# A helical minibinder against a bacterial NUDIX hydrolase

A protein surface rich in carboxylates is well served by water. To occupy it, a binder must replace that water with suitably placed charges and hydrogen bonds, while fitting the modest nonpolar patches between them. The site considered here, on a bacterial NUDIX hydrolase, poses this problem to a 73-residue minibinder.

Target sequence: MVVRRGHQVLIIQRAKGLQGGGYWAPPSGKVELGETQPDAVIREVAEETGLVVQPLRKVWECVSASGAFALHWWLTEYLRGALTPDPREVSAAAWMSAEEFAALAPIFDGDLEFFRDVFPRL

Starting binder sequence: MHLPLDEDLFRNAIKEIPREPIAEAAKRYRRVRDYFVRVRMYLSDENAAKALSLQRTVRAIYRAKRAAYEAAQ

Here is the predicted structure of the unmutated complex.
């Protein structure tokens, strides 16, 4: 999911015990049984970071780096709240520009592709 | 105008999920999860923070129970 606040996007650092631990990325998570994709966005952003958000629309799909999952990208608007990261899910959270994100390491190539090719058209 | 928070929904889940079969725990977790998502944007800042803390707790309890169940299969 891509959570937008003005010109900034929400980026988290994945907790070390998780797949891709230490990587900087937009928030993400699995849709649970009986849950819609937009409801999963609201839940995952809240649980990982504490923010209140409004999902707007699906804007992209890709396949995870492992090939195991279809990734659905939702354009999401920040509504309110301060960052209160859950260390079980994330080790850090910050607002930054897409350019600032692209300069971080390590990051996933698929996320870089999104912010290069898709995000500017939004 | 802010909605009131049903704290008992969360507190009952915290109490009951460890004590019930995995199928019932999953239903209770989903009920709490769906409530949390539905009301969160309409809560006061104080109640939103409380709801988040409770939701994180319920999710952690349920995920631990689910993991223990799967390890035993």
């Amino acid at each position: 999911m891509v959570v937008r606040r003005g010109h900034q996007v929400l980026i988290i650092q994945r907790a070390k015990g998780l797949q891709g631990g230490g990587y900087w990325a937009p928030p993400s998570g699995k849709v649970e049984l009986g849950e819609t994709q937009p409801d999963a966005v609201i839940r995952e952003v809240a649980e990982e970071t504490g923010l209140v958000v409004q999902p707007l629309r699906k804007v992209w799909e890709c396949v995870s780096a492992s090939g195991a999952f279809a990734l659905h990208w939702w354009l999401t608007e920040y509504l309110r709240g301060a960052l209160t990261p859950d260390p079980r899910e994330v080790s850090a959270a910050a607002w930054m520009s897409a350019e600032e994100f692209a300069a971080l390491a390590p990051i996933f190539d698929g996320d870089l592709e999104f912010f290069r090719d898709v995000f500017p058209r939004l | 105008m802010h909605l009131p928070l049903d704290e008992d929904l969360f507190r009952n889940a915290i109490k009951e999920i460890p004590r019930e079969p995995i199928a019932e725990a999953a239903k209770r977790y989903r009920r709490v999860r769906d409530y949390f998502v539905r009301v969160r944007m309409y809560l006061s800042d104080e109640n939103a923070a409380k709801a988040l803390s409770l939701q994180r707790t319920v999710r952690a309890i349920y995920r631990a129970k689910r993991a223990a169940y799967e390890a035993a299969q």

Every structure and every effect on binding described here is predicted by computation, not measured. Each variant is made from, and compared with, the template, meaning the best design so far.

1. H2Y leaves predicted binding essentially unchanged. Position 2 lies in a binder loop, where neither histidine nor tyrosine keeps a lasting contact with the target. The starting design remains the template.

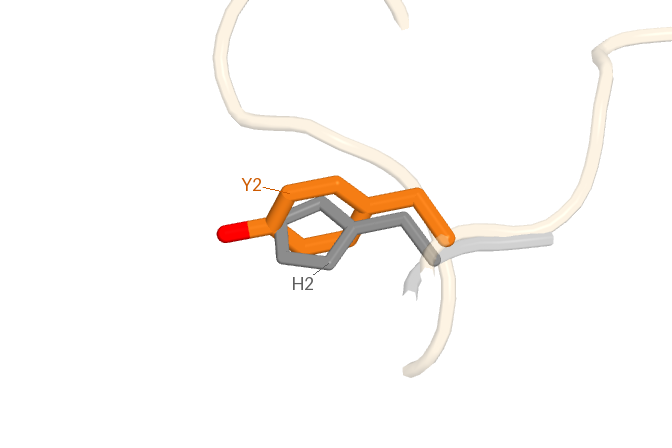
The H2Y swap, with the old side chain gray and the new one orange; target residues, blue in other close-ups, are too distant to be drawn. These views use one predicted model apiece and draw its polar contacts as dashes; the discussion ignores those that don't recur across predictions.

2. Y42F also makes no appreciable difference to predicted binding. In binder helix 2, either ring only grazes target Arg80, so the tyrosine hydroxyl appears to add little. The swap is not kept.

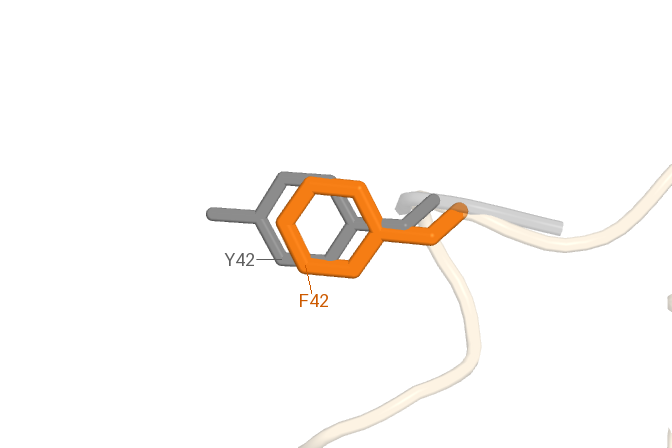
The Y42F swap, with no target residue near enough to be drawn.

3. F36M/R56N greatly reduces predicted binding. In the template, binder Phe36 rests against target Ala46. Binder Arg56, in helix 3, forms a salt bridge with target Asp86 and hydrogen-bonds to the backbone of target Glu47 and Thr84. The variant cannot be placed reliably on the target and is dropped. A short, neutral asparagine probably cannot do the arginine's work, but either swap could contribute to the loss.

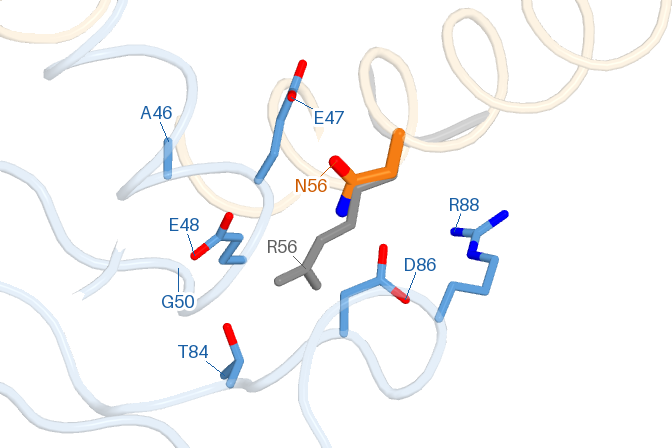
R56N, with the variant laid onto the template's pose, near target Glu47, Thr84 and Asp86.

4. With M41L, predicted binding is about the same. This helix 2 position hydrogen-bonds to target Arg80 through its own backbone, which leucine supplies just as methionine does. The template keeps Met41.

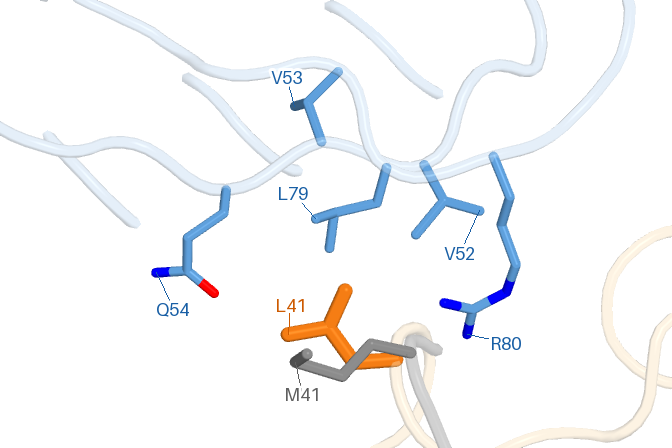
M41L beside target Gln54, Leu79 and Arg80.

5. L52V improves predicted binding and is carried forward. In binder helix 3, valine covers target Ala46 and Gly50 as leucine did. The new contacts arise elsewhere: binder Arg40 now lies against target Val52, and binder Arg56 against target Glu47. The shorter side chain may let its neighbors settle closer to the surface.

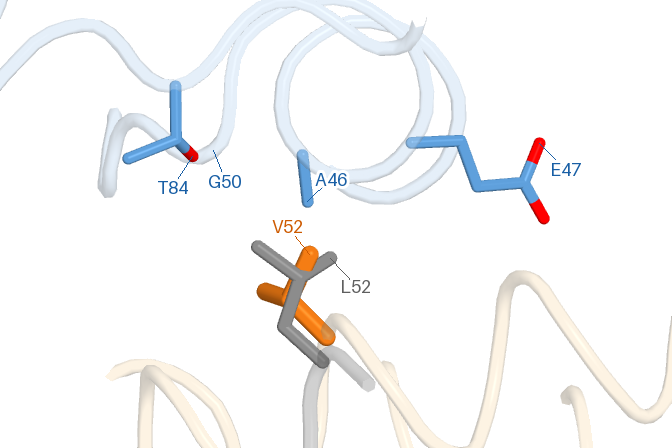
L52V facing target Ala46 and Gly50.

6. Predicted binding is sharply reduced by R59N. Binder Arg59 extends from helix 3 to form salt bridges with target Glu47 and Glu89, although it also lies near the like charge of target Arg43. With asparagine, no dependable complex emerges, suggesting that the attraction to the carboxylates outweighs that repulsion. The arginine stays.

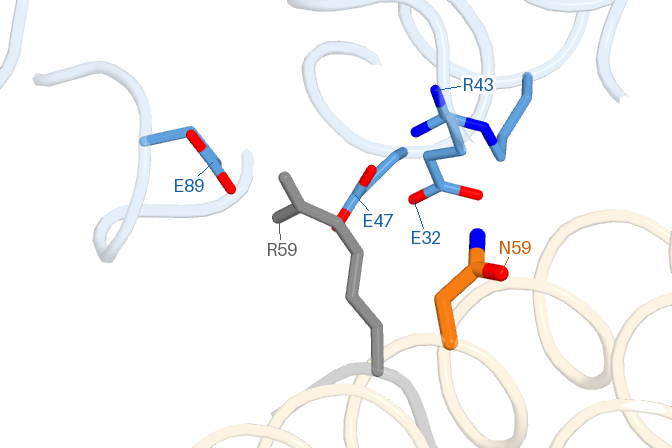
R59N among target Glu32, Arg43, Glu47 and Glu89.

7. Y29N strongly reduces predicted binding. Binder Tyr29, in helix 2, both leans on target Glu32 and hydrogen-bonds to it. Asparagine can also donate a hydrogen bond, but probably lacks the reach and broad face needed here. The variant's position on the target is uncertain, and it is set aside.

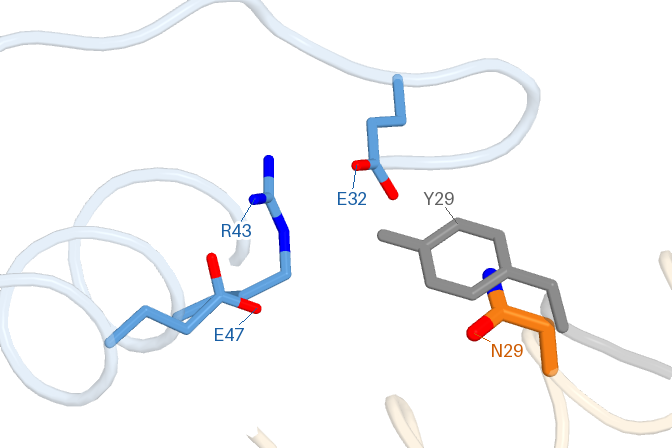
Y29N near target Glu32, Arg43 and Glu47.

8. A60N improves predicted binding and joins L52V in the template. Alanine at this helix 3 position scarcely reaches target Arg88, whereas asparagine lies against it. Binder Arg63 also gains a salt bridge with target Glu32, while approaching the positive charge of target Arg43. The added packing and ion pair plausibly more than repay that cost.

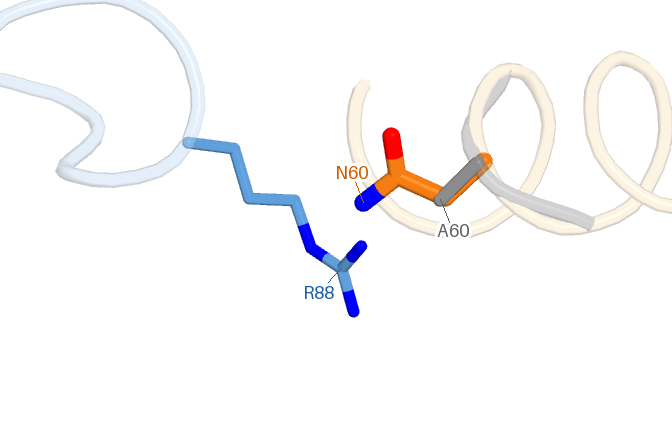
A60N beside target Arg88.

9. R40D/R59P brings a large reduction in predicted binding. Binder Arg40, in helix 2, covers target Ala46 and Val52 and hydrogen-bonds to the backbone of target Gly50 and Leu51. Binder Arg59 pairs with target Glu47, Asp86 and Glu89 in this template. Aspartate brings negative charge toward an acidic site, while proline removes a cation and tends to disrupt helices. Either could explain why no credible binding mode is found, and neither is kept.

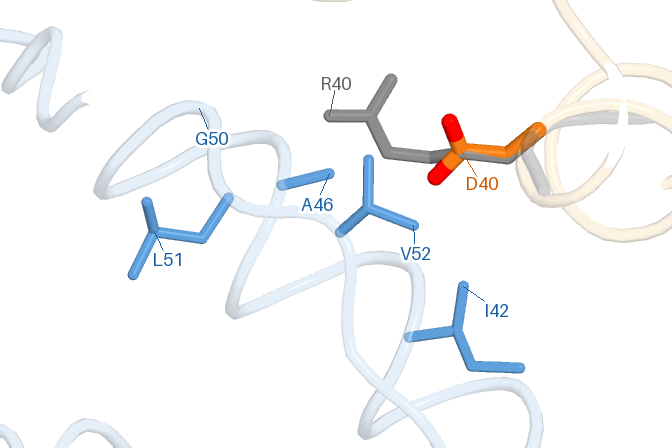
R40D, with the variant laid onto the template's pose, near target Ala46, Gly50, Leu51 and Val52.

10. Q55H leaves predicted binding effectively level. Histidine reproduces the packing and hydrogen bond that glutamine makes from binder helix 3 to target Glu47, so the two seem interchangeable here. Binder Arg40 loses its contact with target Val52 at no evident net cost. The template retains Gln55.

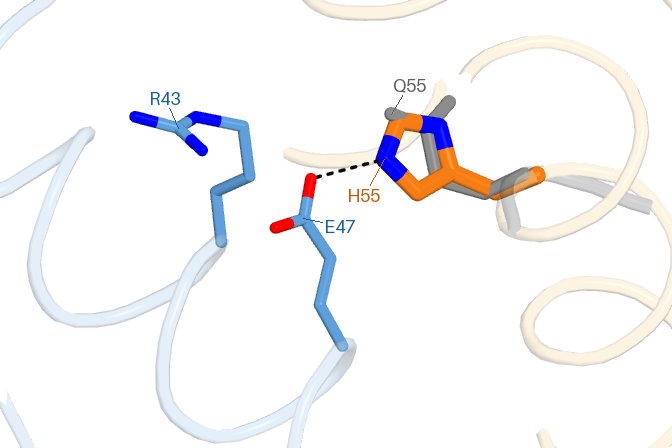
Q55H next to target Arg43 and Glu47.

11. V52F severely reduces predicted binding. Binder Val52 sits over target Ala46 and Gly50, small residues that allow a close approach to the target's main chain. Phenylalanine gives no well-defined complex and is discarded. Since valine also outperforms leucine, limited space is the likely explanation.

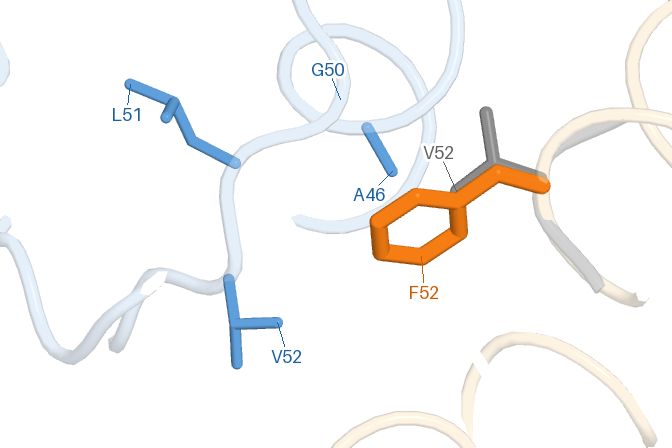
V52F in the binder, facing target Ala46, Gly50, Leu51 and Val52.

12. With R56H, predicted binding is greatly reduced. Binder Arg56 engages both the target's Asp86 carboxylate and its backbone at Glu47 and Thr84, whereas the histidine variant cannot be positioned with confidence. Histidine is shorter and mostly neutral, and presumably cannot span these partners. This single swap shows that Arg56 matters to the prediction in its own right, and it stays.

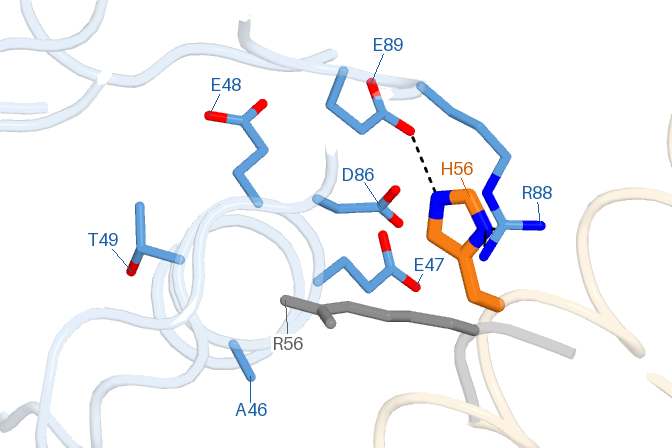
R56H near target Glu47, Asp86 and Glu89.

13. R40L/M41R greatly improves predicted binding, and both swaps enter the template. Binder Leu40 gives up the arginine's contacts with target Ala46, Gly50 and Leu51, but still touches target Val52 and gains a backbone hydrogen bond to target Arg80. Binder Arg41 preserves its position's backbone bond to Arg80, adding a hydrogen bond to target Gln54 and packing against target Leu79. Leucine may better suit the nonpolar valine, while arginine offers both an aliphatic stem and a polar tip. Neither swap is tested alone, so the credit belongs to the pair.

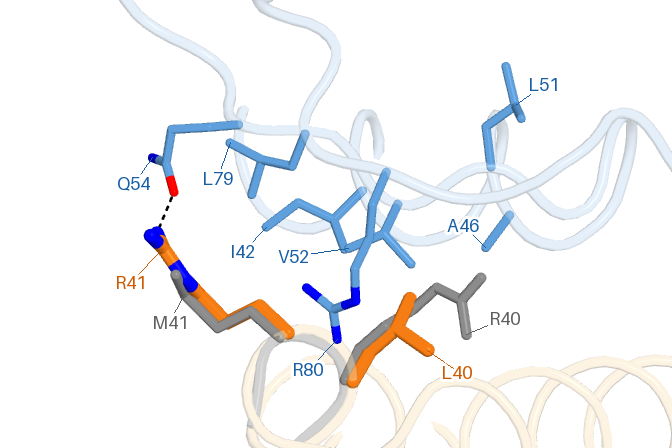
R40L/M41R beside target Val52, Gln54, Leu79 and Arg80.

14. V37F/R56K reduces predicted binding by a wide margin and is not adopted. In binder helix 2, Phe37 keeps valine's contacts with target Asp39 and Ile42 but loses target Arg43, which binder Phe36 now touches. Binder Lys56 preserves the salt bridge to target Asp86, but not the hydrogen bonds to the target backbone. Binder Asn60 also parts from target Arg88, and binder Arg63 loses the salt bridge it makes with target Glu89 in the template. The bulky ring, the absence of arginine's forked hydrogen-bond donor, or both may be responsible.

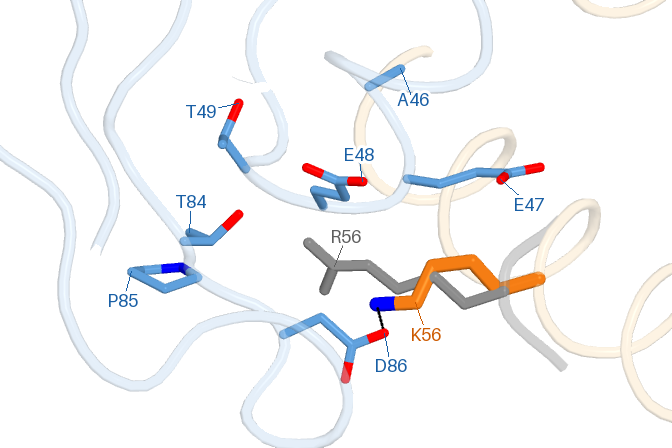
R56K among target Glu47, Thr84 and Asp86.

15. Y29N/R56K leaves predicted binding much reduced. The swaps replace the binder tyrosine that holds target Glu32 and the arginine that links target Glu47, Thr84 and Asp86, and no trustworthy arrangement of the two proteins results. Y29N alone is already very damaging in an earlier template, so this variant says little about lysine itself. The template stands.

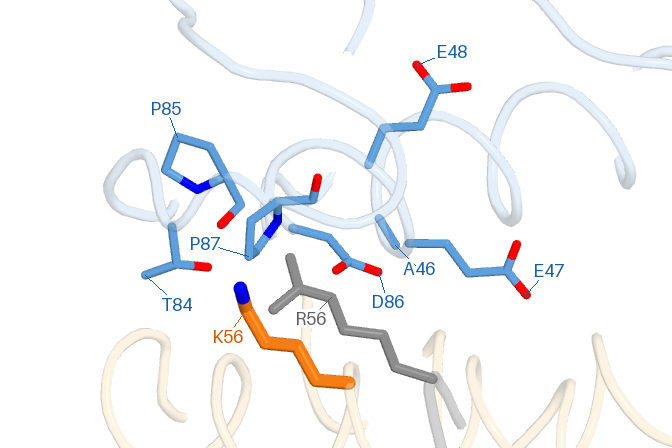
R56K, with the variant laid onto the template's pose, near target Glu47, Thr84 and Asp86.

16. Y29F reduces predicted binding. The binder's ring still lies against target Glu32, but the hydrogen bond disappears with the hydroxyl, and binder Arg41 also loses contact with target Leu79. The loss is milder than with asparagine, suggesting that ring and hydroxyl each contribute. Tyrosine is retained.

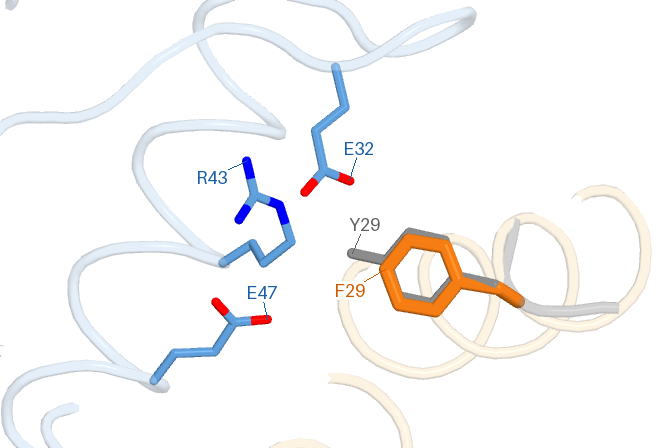
Y29F near target Glu32, Arg43 and Glu47.

The best design is variant 13, which carries R40L/M41R/L52V/A60N. Its predicted binding is greatly improved over the start, and its interface is modelled with confidence.

Final binder sequence: MHLPLDEDLFRNAIKEIPREPIAEAAKRYRRVRDYFVRVLRYLSDENAAKAVSLQRTVRNIYRAKRAAYEAAQ

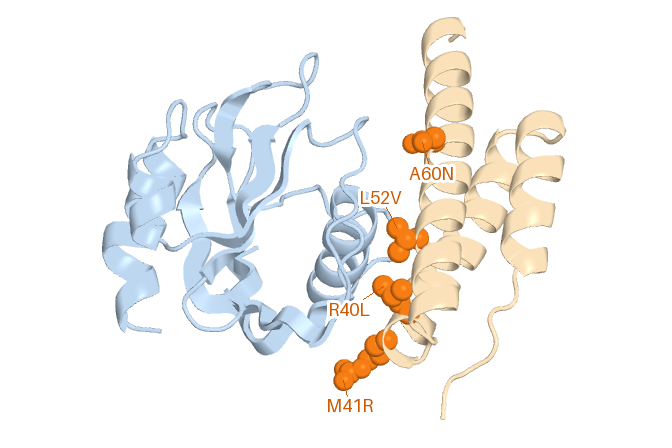
The final complex, with the target pale blue, the binder pale orange and the side chains that differ from the start shown as orange spheres.

The predictions favor a binder that meets this target's carboxylates with long hydrogen-bond donors. Binder Arg56 serves target Asp86 and the nearby backbone, binder Arg59 serves target Glu47 and Glu89, and binder Tyr29 offers both ring and hydroxyl to target Glu32. Binder position 55 accepts either glutamine or histidine against target Glu47.

Around these polar anchors, the predictions favor a close fit: a compact valine at binder position 52 over target Ala46 and Gly50, asparagine at position 60 against target Arg88, and the binder pair Leu40 and Arg41 along target Val52, Gln54, Leu79 and Arg80. They disfavor shortening or neutralizing the arginines at binder positions 56 and 59, stripping Tyr29 of its hydroxyl or ring, and placing a bulky aromatic at position 52. Binder Met36, Phe37, Asp40, Lys56 and Pro59 appear only in unfavorable double swaps, so they call for caution, although their individual effects remain unresolved.